Fitting a nanobody to a bacterial DUF6883 protein

How can a binder grip a surface where nonpolar side chains lie among charges of both signs? This site on a bacterial DUF6883 domain-containing protein combines a largely uncharged stretch of helix with a strand bearing glutamates and arginines. Covering nonpolar surface is generally favorable, but any polar group stripped of water along the way needs a new partner.

Target sequence: MRLPHAERASVDIRKLRDYALNPAHARGRHKARVFESALGLTQADAQELQTALLTAARLYDAVLGEADEHGQRFVIEFEMERKSKRAIIRSGWIIRKGENFARLASCYIVD

Starting nanobody sequence: QVQLQESGGGLVQAGGSLRLSCAASGNTFSRFPMGWYRQAPGKEREFVAAISSNGRTSYADSVKGRFTISRDNAKNTVYLQMNSLKPEDTAVYYCASPAGGYWGQGTQVTVSS

The two are predicted to dock like this:
């Protein structure tokens, strides 16, 4: 239901600045284009997105995902609004084996 | 479009209480979580408390049992009741809706020993 140990959740800002919001990344640039078109989020806004993700992790229900040799996964979706535009953020989280907190694994806008 | 205005900060002795208020203008207040964040000089901004649109709450471990967040959607206002204040609570306190994209200007809270 809730993300386990949500108060310890971790968002590496480089996953946002260097990948999900990076229009020059070979595999991430499509995410970056959607973030910009849907919400006006760019690399300069990585800290704003990080704060929104961490706050959502504390308050929203998580859906249990798959577990494998790397750990247990969770999905949190939440609405974000910027500049009168609205979109749903889908965030993927993992609690790695041997750790007691979730790390952001993925983040993108869903239709 | 939304403006957040904090009030209620000030100087208080350790063990005392303060109530912070955050008034929101605009029509998005009731749809988003609201939160309080704080920043002491030379430190990173840290999470204090948050409340969802339907009243679910979360607190930083350092404030649990001492601070209470609440919201009044009819008044577009969020509150932080701070009891049993300690000198380490000294900071600028910011009201925010991170998912709504809004941050207040901050209000100073100073707790003297």
């Amino acid at each position: 239901m809730r993300l386990p140990h949500a108060e310890r959740a971790s968002v590496d800002i480089r996953k946002l600045r260097d990948y999900a919001l990076n229009p020059a990344h070979a595999r991430g640039r499509h995410k970056a284009r959607v973030f910009e078109s849907a919400l006006g989020l760019t690399q300069a806004d990585a800290q704003e997105l990080q704060t929104a993700l961490l706050t959502a992790a504390r308050l929203y229900d998580a859906v249990l995902g798959e577990a494998d040799e790397h750990g247990q996964r969770f999905v949190i979706e939440f609405e974000m609004e910027r500049k009168s535009k609205r979109a749903i953020i889908r965030s993927g989280w993992i609690i790695r084996k041997g750790e007691n907190f979730a790390r952001l694994a993925s983040c993108y806008i869903v239709d | 479009q939304v403006q957040l205005q904090e009030s209620g900060g000030g100087l208080v002795q350790a063990g005392g209480s303060l109530r912070l208020s955050c008034a929101a203008s605009g029509n998005t207040f009731s749809r988003f979580p609201m939160g309080w964040y704080r920043q002491a000089p030379g430190k990173e901004r840290e999470f204090v408390a948050a409340i969802s649109s339907n009243g679910r709450t979360s607190y930083a471990d350092s404030v649990k049992g001492r601070f209470t967040i609440s919201r009044d959607n009819a008044k577009n206002t969020v509150y932080l009741q701070m009891n049993s204040l300690k000198p380490e609570d000294t900071a600028v306190y910011y009201c925010a809706s991170p998912a709504g994209g809004y941050w207040g200007q901050g209000t100073q809270v100073t707790v003297s020993s």

Residues are numbered sequentially along each chain, not by an antibody scheme. All structures and binding effects here are predicted by computation, and none is measured in a laboratory.

At the start, the nanobody's CDR1 reaches the target strand at Glu79 to Glu81, CDR2 lies near target Arg58 and Leu59, and CDR3 meets target Thr51, Ala52 and Glu81. Every substitution is in the nanobody. Each variant is built on and compared with the template, the best design so far.

1. Can the R31Y/G100S variant out-bind the starting template in the prediction? Result: Yes, it can. In CDR1, Arg31 forms salt bridges with target Glu79 and Glu81 but also sits near the like charge of target Arg86. Tyr31 hydrogen-bonds to Glu79 and rests against both Glu79 and Arg86. Position 100 in CDR3 only grazes the target as either glycine or serine. A neutral, polar ring may suit this mixed-charge patch, although the two substitutions cannot be credited separately. This variant becomes the template.

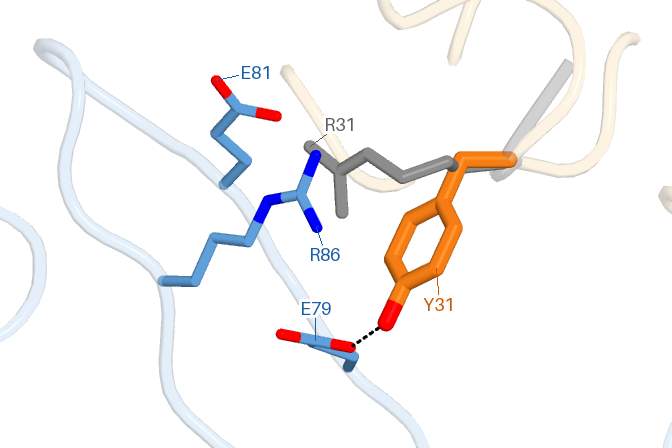
R31Y beside target Glu79, Glu81 and Arg86, with the old side chain in gray, the new one in orange and target residues in blue. Dashes in these pictures mark polar contacts in a single prediction; the discussion ignores those that don't recur across predictions.

2. Is the F32Y/P33K variant predicted to outperform the template at binding? Result: No, it underperforms badly. No reliable complex emerges, so only the old contacts can guide us. In CDR1, Phe32 lies along the target strand, and Pro33 nestles against target Thr55, Leu59 and Tyr60. Lysine would bring a long, charged chain into that largely nonpolar spot, a plausible liability, though this pair alone cannot assign the blame.

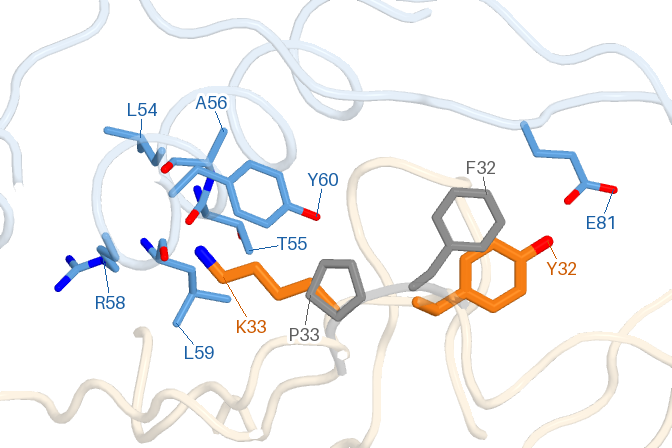
F32Y/P33K laid onto the template's pose, near target Thr55, Leu59, Tyr60 and Glu81.

3. Is the S52M/T57E variant computed to be affinity-enhancing, affinity-reducing or neutral? Result: Neutral, or nearly so. In CDR2, Ser52 touches target Leu59, and the longer Met52 reaches target Tyr60 as well. Position 57 stays peripheral, with glutamate merely brushing target Arg2 and Leu59. Nanobody Pro33 and Pro98 both lose touch with target Thr55, so gains and losses may cancel. The template is unchanged.

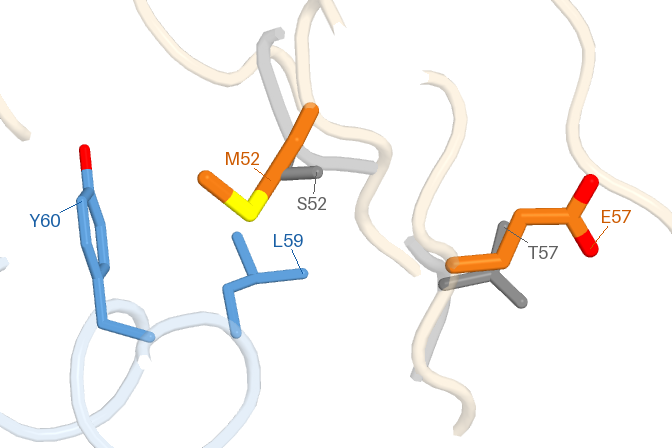
S52M/T57E next to target Leu59 and Tyr60.

4. Can the S52R/G101N variant out-bind the template in the model? Result: No, it falls far short. The model finds no trustworthy binding arrangement. Arginine puts bulk and charge where Ser52 meets the hydrocarbon side chain of target Leu59. Gly101 in CDR3 hardly reaches target Glu48, but replacing a glycine can restrict a loop's shape, so either substitution could be responsible.

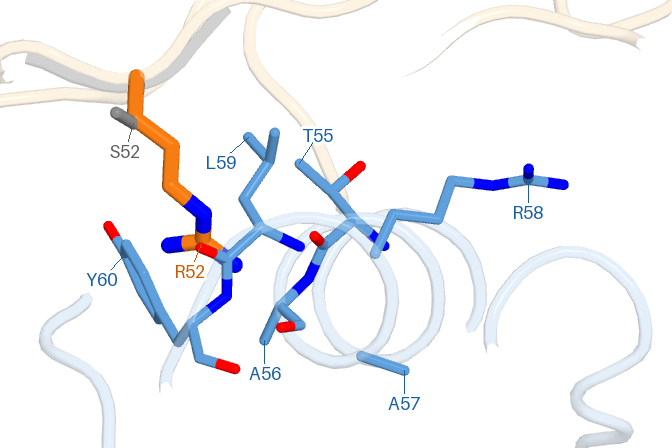
S52R superimposed on the template's pose, with target residues Thr55 through Tyr60.

5. Does the I51L/S52D variant outperform the template in predicted binding? Result: No, it underperforms. Position 51 in CDR2 has little contact with target Leu59 before or after, while Asp52 gives up most of serine's contact with it. A carboxylate is costly to pull out of water, and leucine offers nothing in return, which may explain the decline. The template stands.

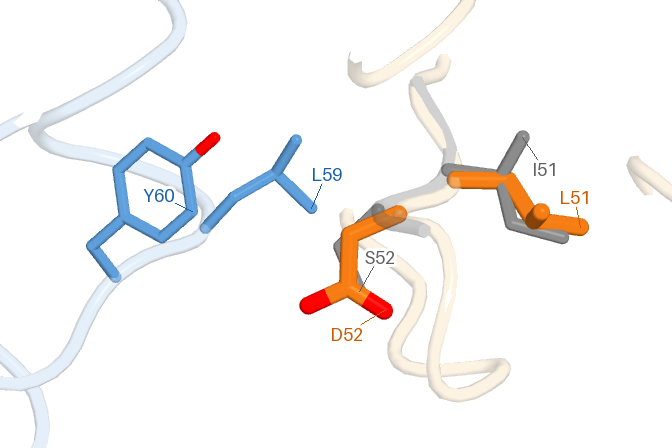
I51L/S52D beside target Leu59 and Tyr60.

6. Would you expect the S58K/S100A variant to enhance affinity, reduce it or leave it alone? Result: Strongly affinity-reducing, by prediction. The complex can no longer be modelled with confidence. In the template, the nanobody's Ser58 in CDR2 lies against the target's Arg58, so lysine would set one positive charge beside another. That seems a likelier cause than removing the hydroxyl of the peripheral Ser100.

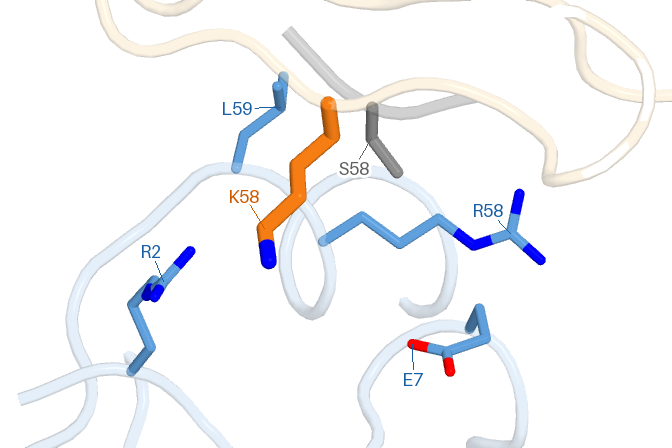
S58K near target Arg2, Glu7, Arg58 and Leu59.

7. Is the P33I/A50Y variant predicted to out-bind the template? Result: No, it falls well short. No dependable pose is found. Nanobody Pro33 and Ala50, the latter in CDR2, both fit against target Leu59. Their replacements can make nonpolar contacts too, but are larger, and isoleucine lacks proline's backbone constraint. Crowding or a change of loop shape could outweigh that chemical match.

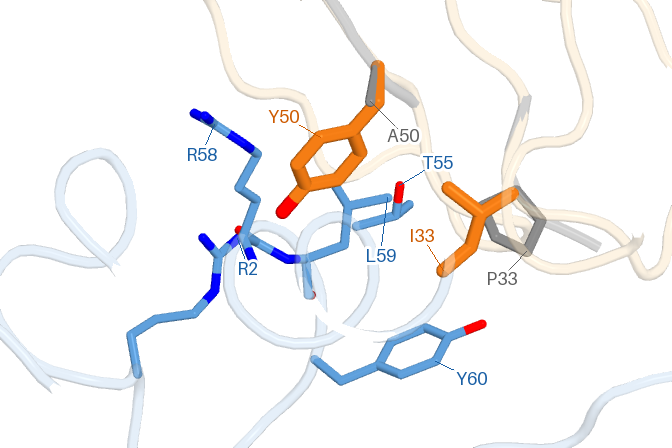
P33I/A50Y placed on the template's pose, near target Thr55, Arg58, Leu59 and Tyr60.

8. Does the S52L/A99W variant outperform the template at modelled binding? Result: No, it underperforms by a wide margin. In CDR3, Ala99 contributes a backbone-to-backbone hydrogen bond with target Glu81. Trp99 keeps it and spreads across target Thr55, Ala56, Leu59, Tyr60, Phe78 and Met80. Leu52 touches target Leu59 and Tyr60, while nanobody Tyr31 loses its hold on the strand. The added contacts do not explain the drop, but two enlarged side chains meeting the same target residues may fit poorly.

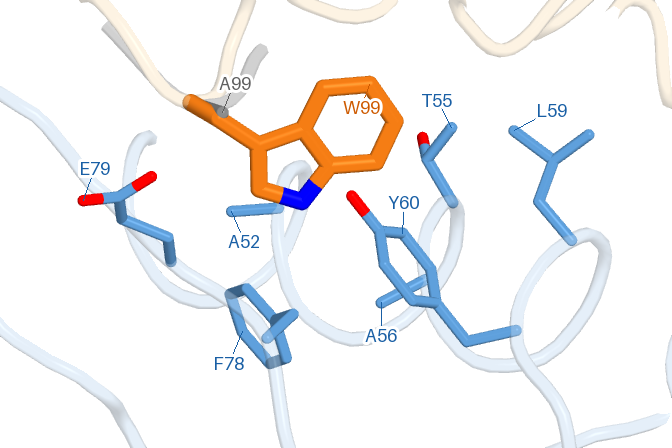
A99W among target Ala52, Thr55, Ala56, Leu59, Tyr60 and Phe78.

9. How would you classify the predicted effect of F32Y/A99F: affinity-enhancing, affinity-reducing or neutral? Result: Affinity-enhancing. Phe99 retains alanine's backbone bond to target Glu81 and settles into a mostly nonpolar pocket formed by target Ala52, Thr55, Ala56, Tyr60, Phe78 and Met80. Tyr32 gives up phenylalanine's contacts with target Met80 and Arg86 but hydrogen-bonds to Glu79 and Glu81. Both changes make chemical sense, and either or both may drive the gain. Tyr31 loses its contacts here too, so that loss alone is unlikely to explain variant 8. Likewise, the presence of Tyr32 here points toward Lys33 as the trouble in variant 2. This variant is the new template, carrying R31Y/F32Y/A99F/G100S.

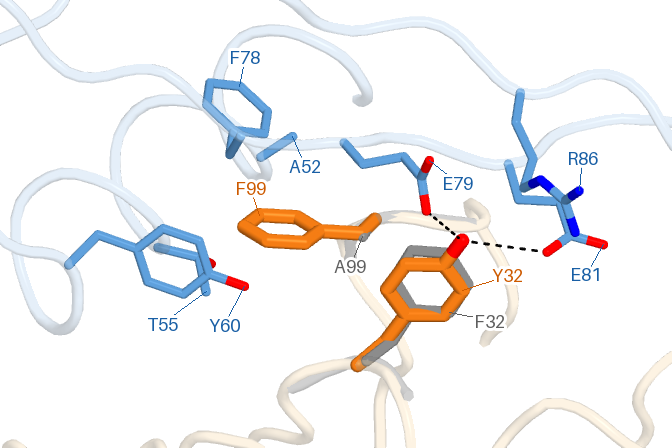
F32Y/A99F with target Ala52, Thr55, Tyr60, Phe78, Glu79 and Glu81.

10. Can the P33Y/S100K variant beat the template in computed binding? Result: No, it falls far behind. The prediction yields no credible complex. Tyrosine demands much more room than Pro33 occupies against target Thr55, Leu59 and Tyr60, and Lys100 adds charge where serine skims target Glu48, Glu81 and Arg82. Since lysine and isoleucine at position 33 accompany the same outcome, losing the compact proline is the stronger suspect.

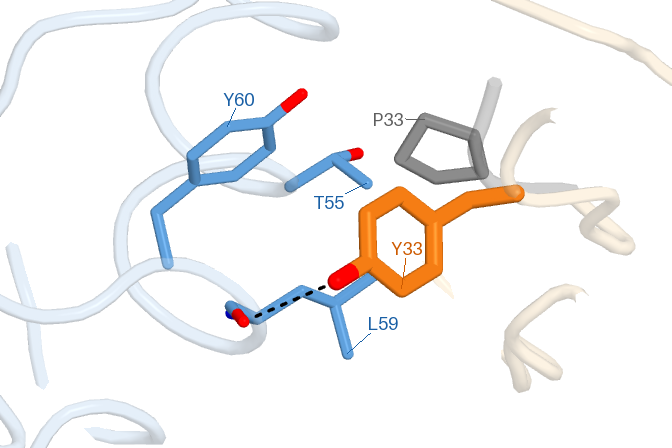
P33Y beside target Thr55, Leu59 and Tyr60.

11. Is the R56K/F99Y variant expected to outperform the template at binding? Result: No, it underperforms severely. In CDR2, Arg56 lies against target Arg2 and Leu59, hydrogen-bonds to the Leu59 backbone and forms a salt bridge with target Asp61. Lys56 keeps only the salt bridge. Tyr99 stays in the pocket and hydrogen-bonds to the backbone of target Ala56, but the backbone link to Glu81 disappears. Both arginine's lost contacts and the hydroxyl in the pocket could be costly.

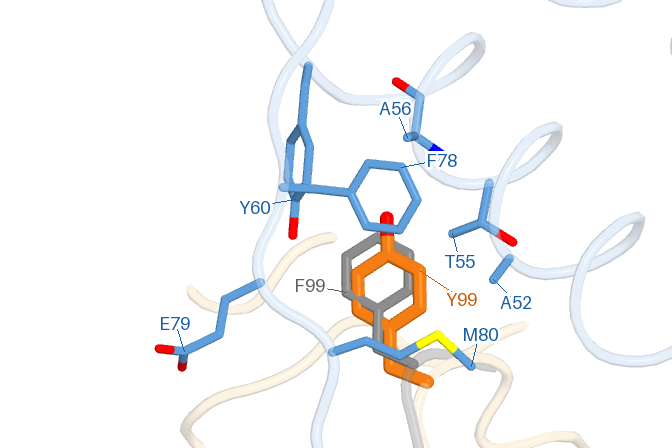
F99Y among target Ala52, Thr55, Ala56, Tyr60, Phe78 and Met80.

12. Is the S52I/T57Y variant affinity-enhancing, affinity-reducing or neutral in the prediction? Result: Affinity-reducing. Ile52 trades serine's contact with target Leu59 for one with Tyr60, and Tyr57, like threonine, remains at the fringe. New hydrogen bonds form elsewhere, but nanobody Pro33 loses target Thr55 and Pro98 loses target Thr51. Branched isoleucine may shift the fit, though the contacts give no clear cause. The template is retained.

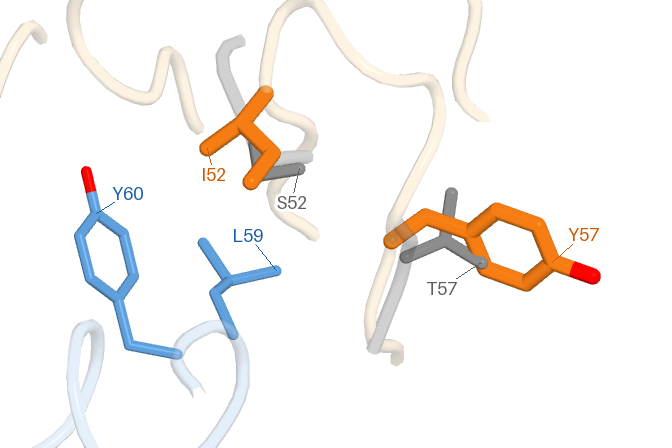
S52I/T57Y near target Leu59 and Tyr60.

13. Can the S58R/P98L variant out-bind the template, as modelled? Result: No, it falls short by a long way. Its placement on the target is unresolved. Arginine in place of Ser58 would face the target's own Arg58, echoing the possible repulsion in variant 6. Leucine also removes the rigid Pro98, which seats CDR3 against target Thr51 and Thr55. Either change could be enough.

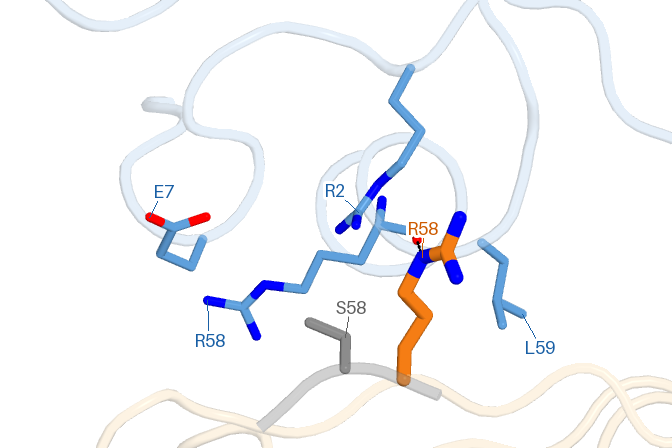
S58R near target Arg2, Glu7, Arg58 and Leu59.

14. Does the P98A/F99A variant outperform the template in computed binding? Result: No, it does much worse. No convincing complex forms in the model. Alanine cannot fill the pocket as Phe99 does, yet earlier templates hold a pose with Ala99. This suggests that losing Pro98, with its helix contacts and backbone stiffness, also matters.

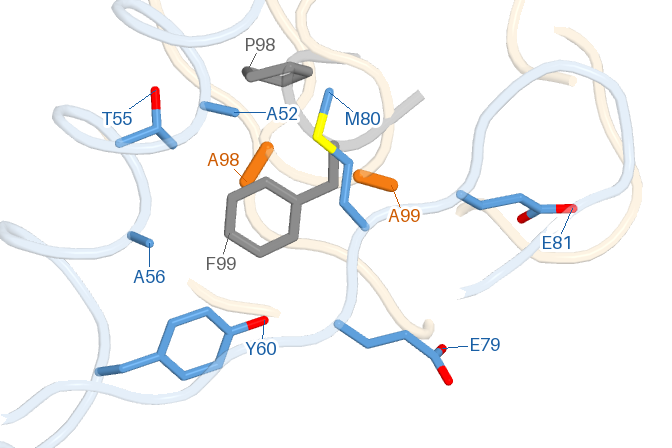
P98A/F99A with target Ala52, Thr55, Ala56, Tyr60, Met80 and Glu81.

15. Would you call the S58A/F99L variant affinity-enhancing, affinity-reducing or neutral? Result: Roughly neutral, by prediction. Leu99 keeps the backbone bond to target Glu81 and touches target Ala52, Thr55, Tyr60 and Phe78, though no longer Ala56 or Met80. Nanobody Ala58 preserves serine's contact with target Arg58 and adds target Glu7. The pocket apparently accepts a nonaromatic hydrocarbon, unless a gain at position 58 masks a loss. The template stays.

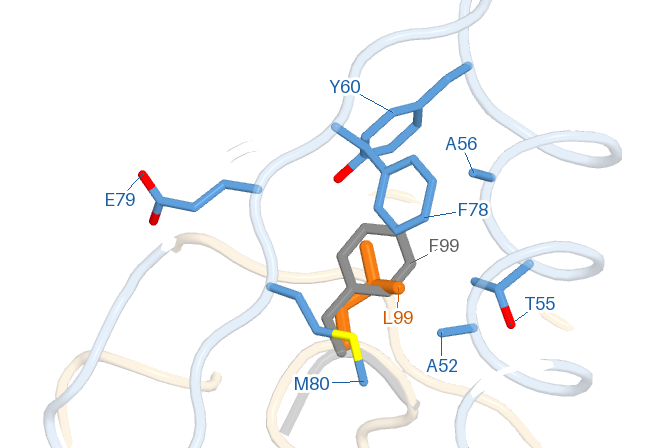
F99L among target Ala52, Thr55, Ala56, Tyr60, Phe78 and Met80.

16. Can the P98V/F99Y variant out-bind the template in the prediction? Result: No, it falls far short. Val98 touches target Thr51 and Ala52, where proline touches Thr51 and Thr55. Tyr99 keeps phenylalanine's pocket contacts and Glu81 backbone bond, and adds hydrogen bonds to the backbone of target Ala52 and Ala56. The contacts alone do not account for so large a drop. Burying a hydroxyl may cost more than those bonds repay, as variant 11 also hints, but the loss of proline is an equally reasonable explanation.

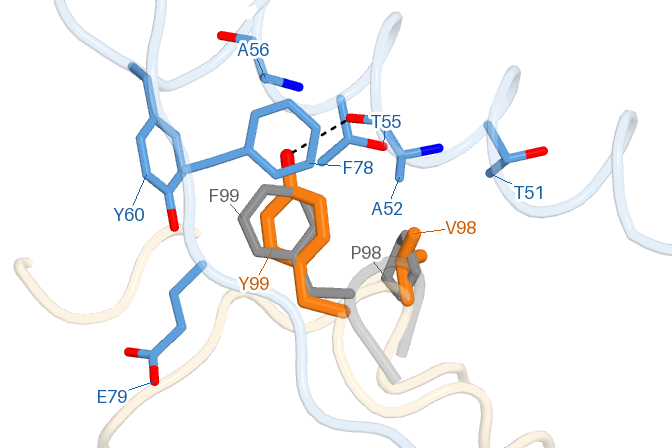
P98V/F99Y with target Thr51, Ala52, Thr55, Ala56, Tyr60 and Phe78.

The best design overall is variant 9, carrying R31Y/F32Y/A99F/G100S. Its interface is modelled with confidence, and it is predicted to bind far better than the starting nanobody.

Final sequence: QVQLQESGGGLVQAGGSLRLSCAASGNTFSYYPMGWYRQAPGKEREFVAAISSNGRTSYADSVKGRFTISRDNAKNTVYLQMNSLKPEDTAVYYCASPFSGYWGQGTQVTVSS

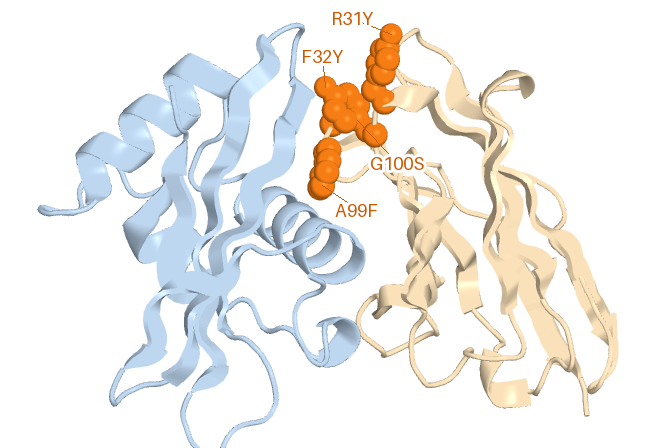
The whole final complex, with the target in pale blue, the nanobody in pale orange and side chains that differ from the start as orange spheres.

What, then, does this target want? Because the substitutions come in pairs, lessons about single positions are inferences. The predictions favor a medium-sized hydrocarbon side chain at nanobody position 99, phenylalanine or perhaps leucine, filling the pocket between the target's helix and strand while the backbone bonds to target Glu81. They favor Tyr32 as a neutral hydrogen-bonding partner for target Glu79 and Glu81. Tyr31 is carried along but makes no notable contact in the final model.

Around these, the predictions favor keeping Pro33 and Pro98 against the target helix, Ala50 and Ser52 beside target Leu59, and Arg56 linking Leu59 with target Asp61. Nanobody position 58 suits serine or alanine. In the framework, Tyr37 and Phe47 rest against target Thr51 and Arg58 respectively, and Lys64 pairs with target Glu7, though none of the three is varied.

The predictions argue against replacing either proline, placing a positive charge opposite target Arg58, or putting tyrosine or tryptophan at position 99. At position 52, charged and branched side chains appear only in weaker-ranked variants, while flexible methionine seems merely tolerated. On this surface, the models favor a close chemical and spatial fit over simply adding contacts.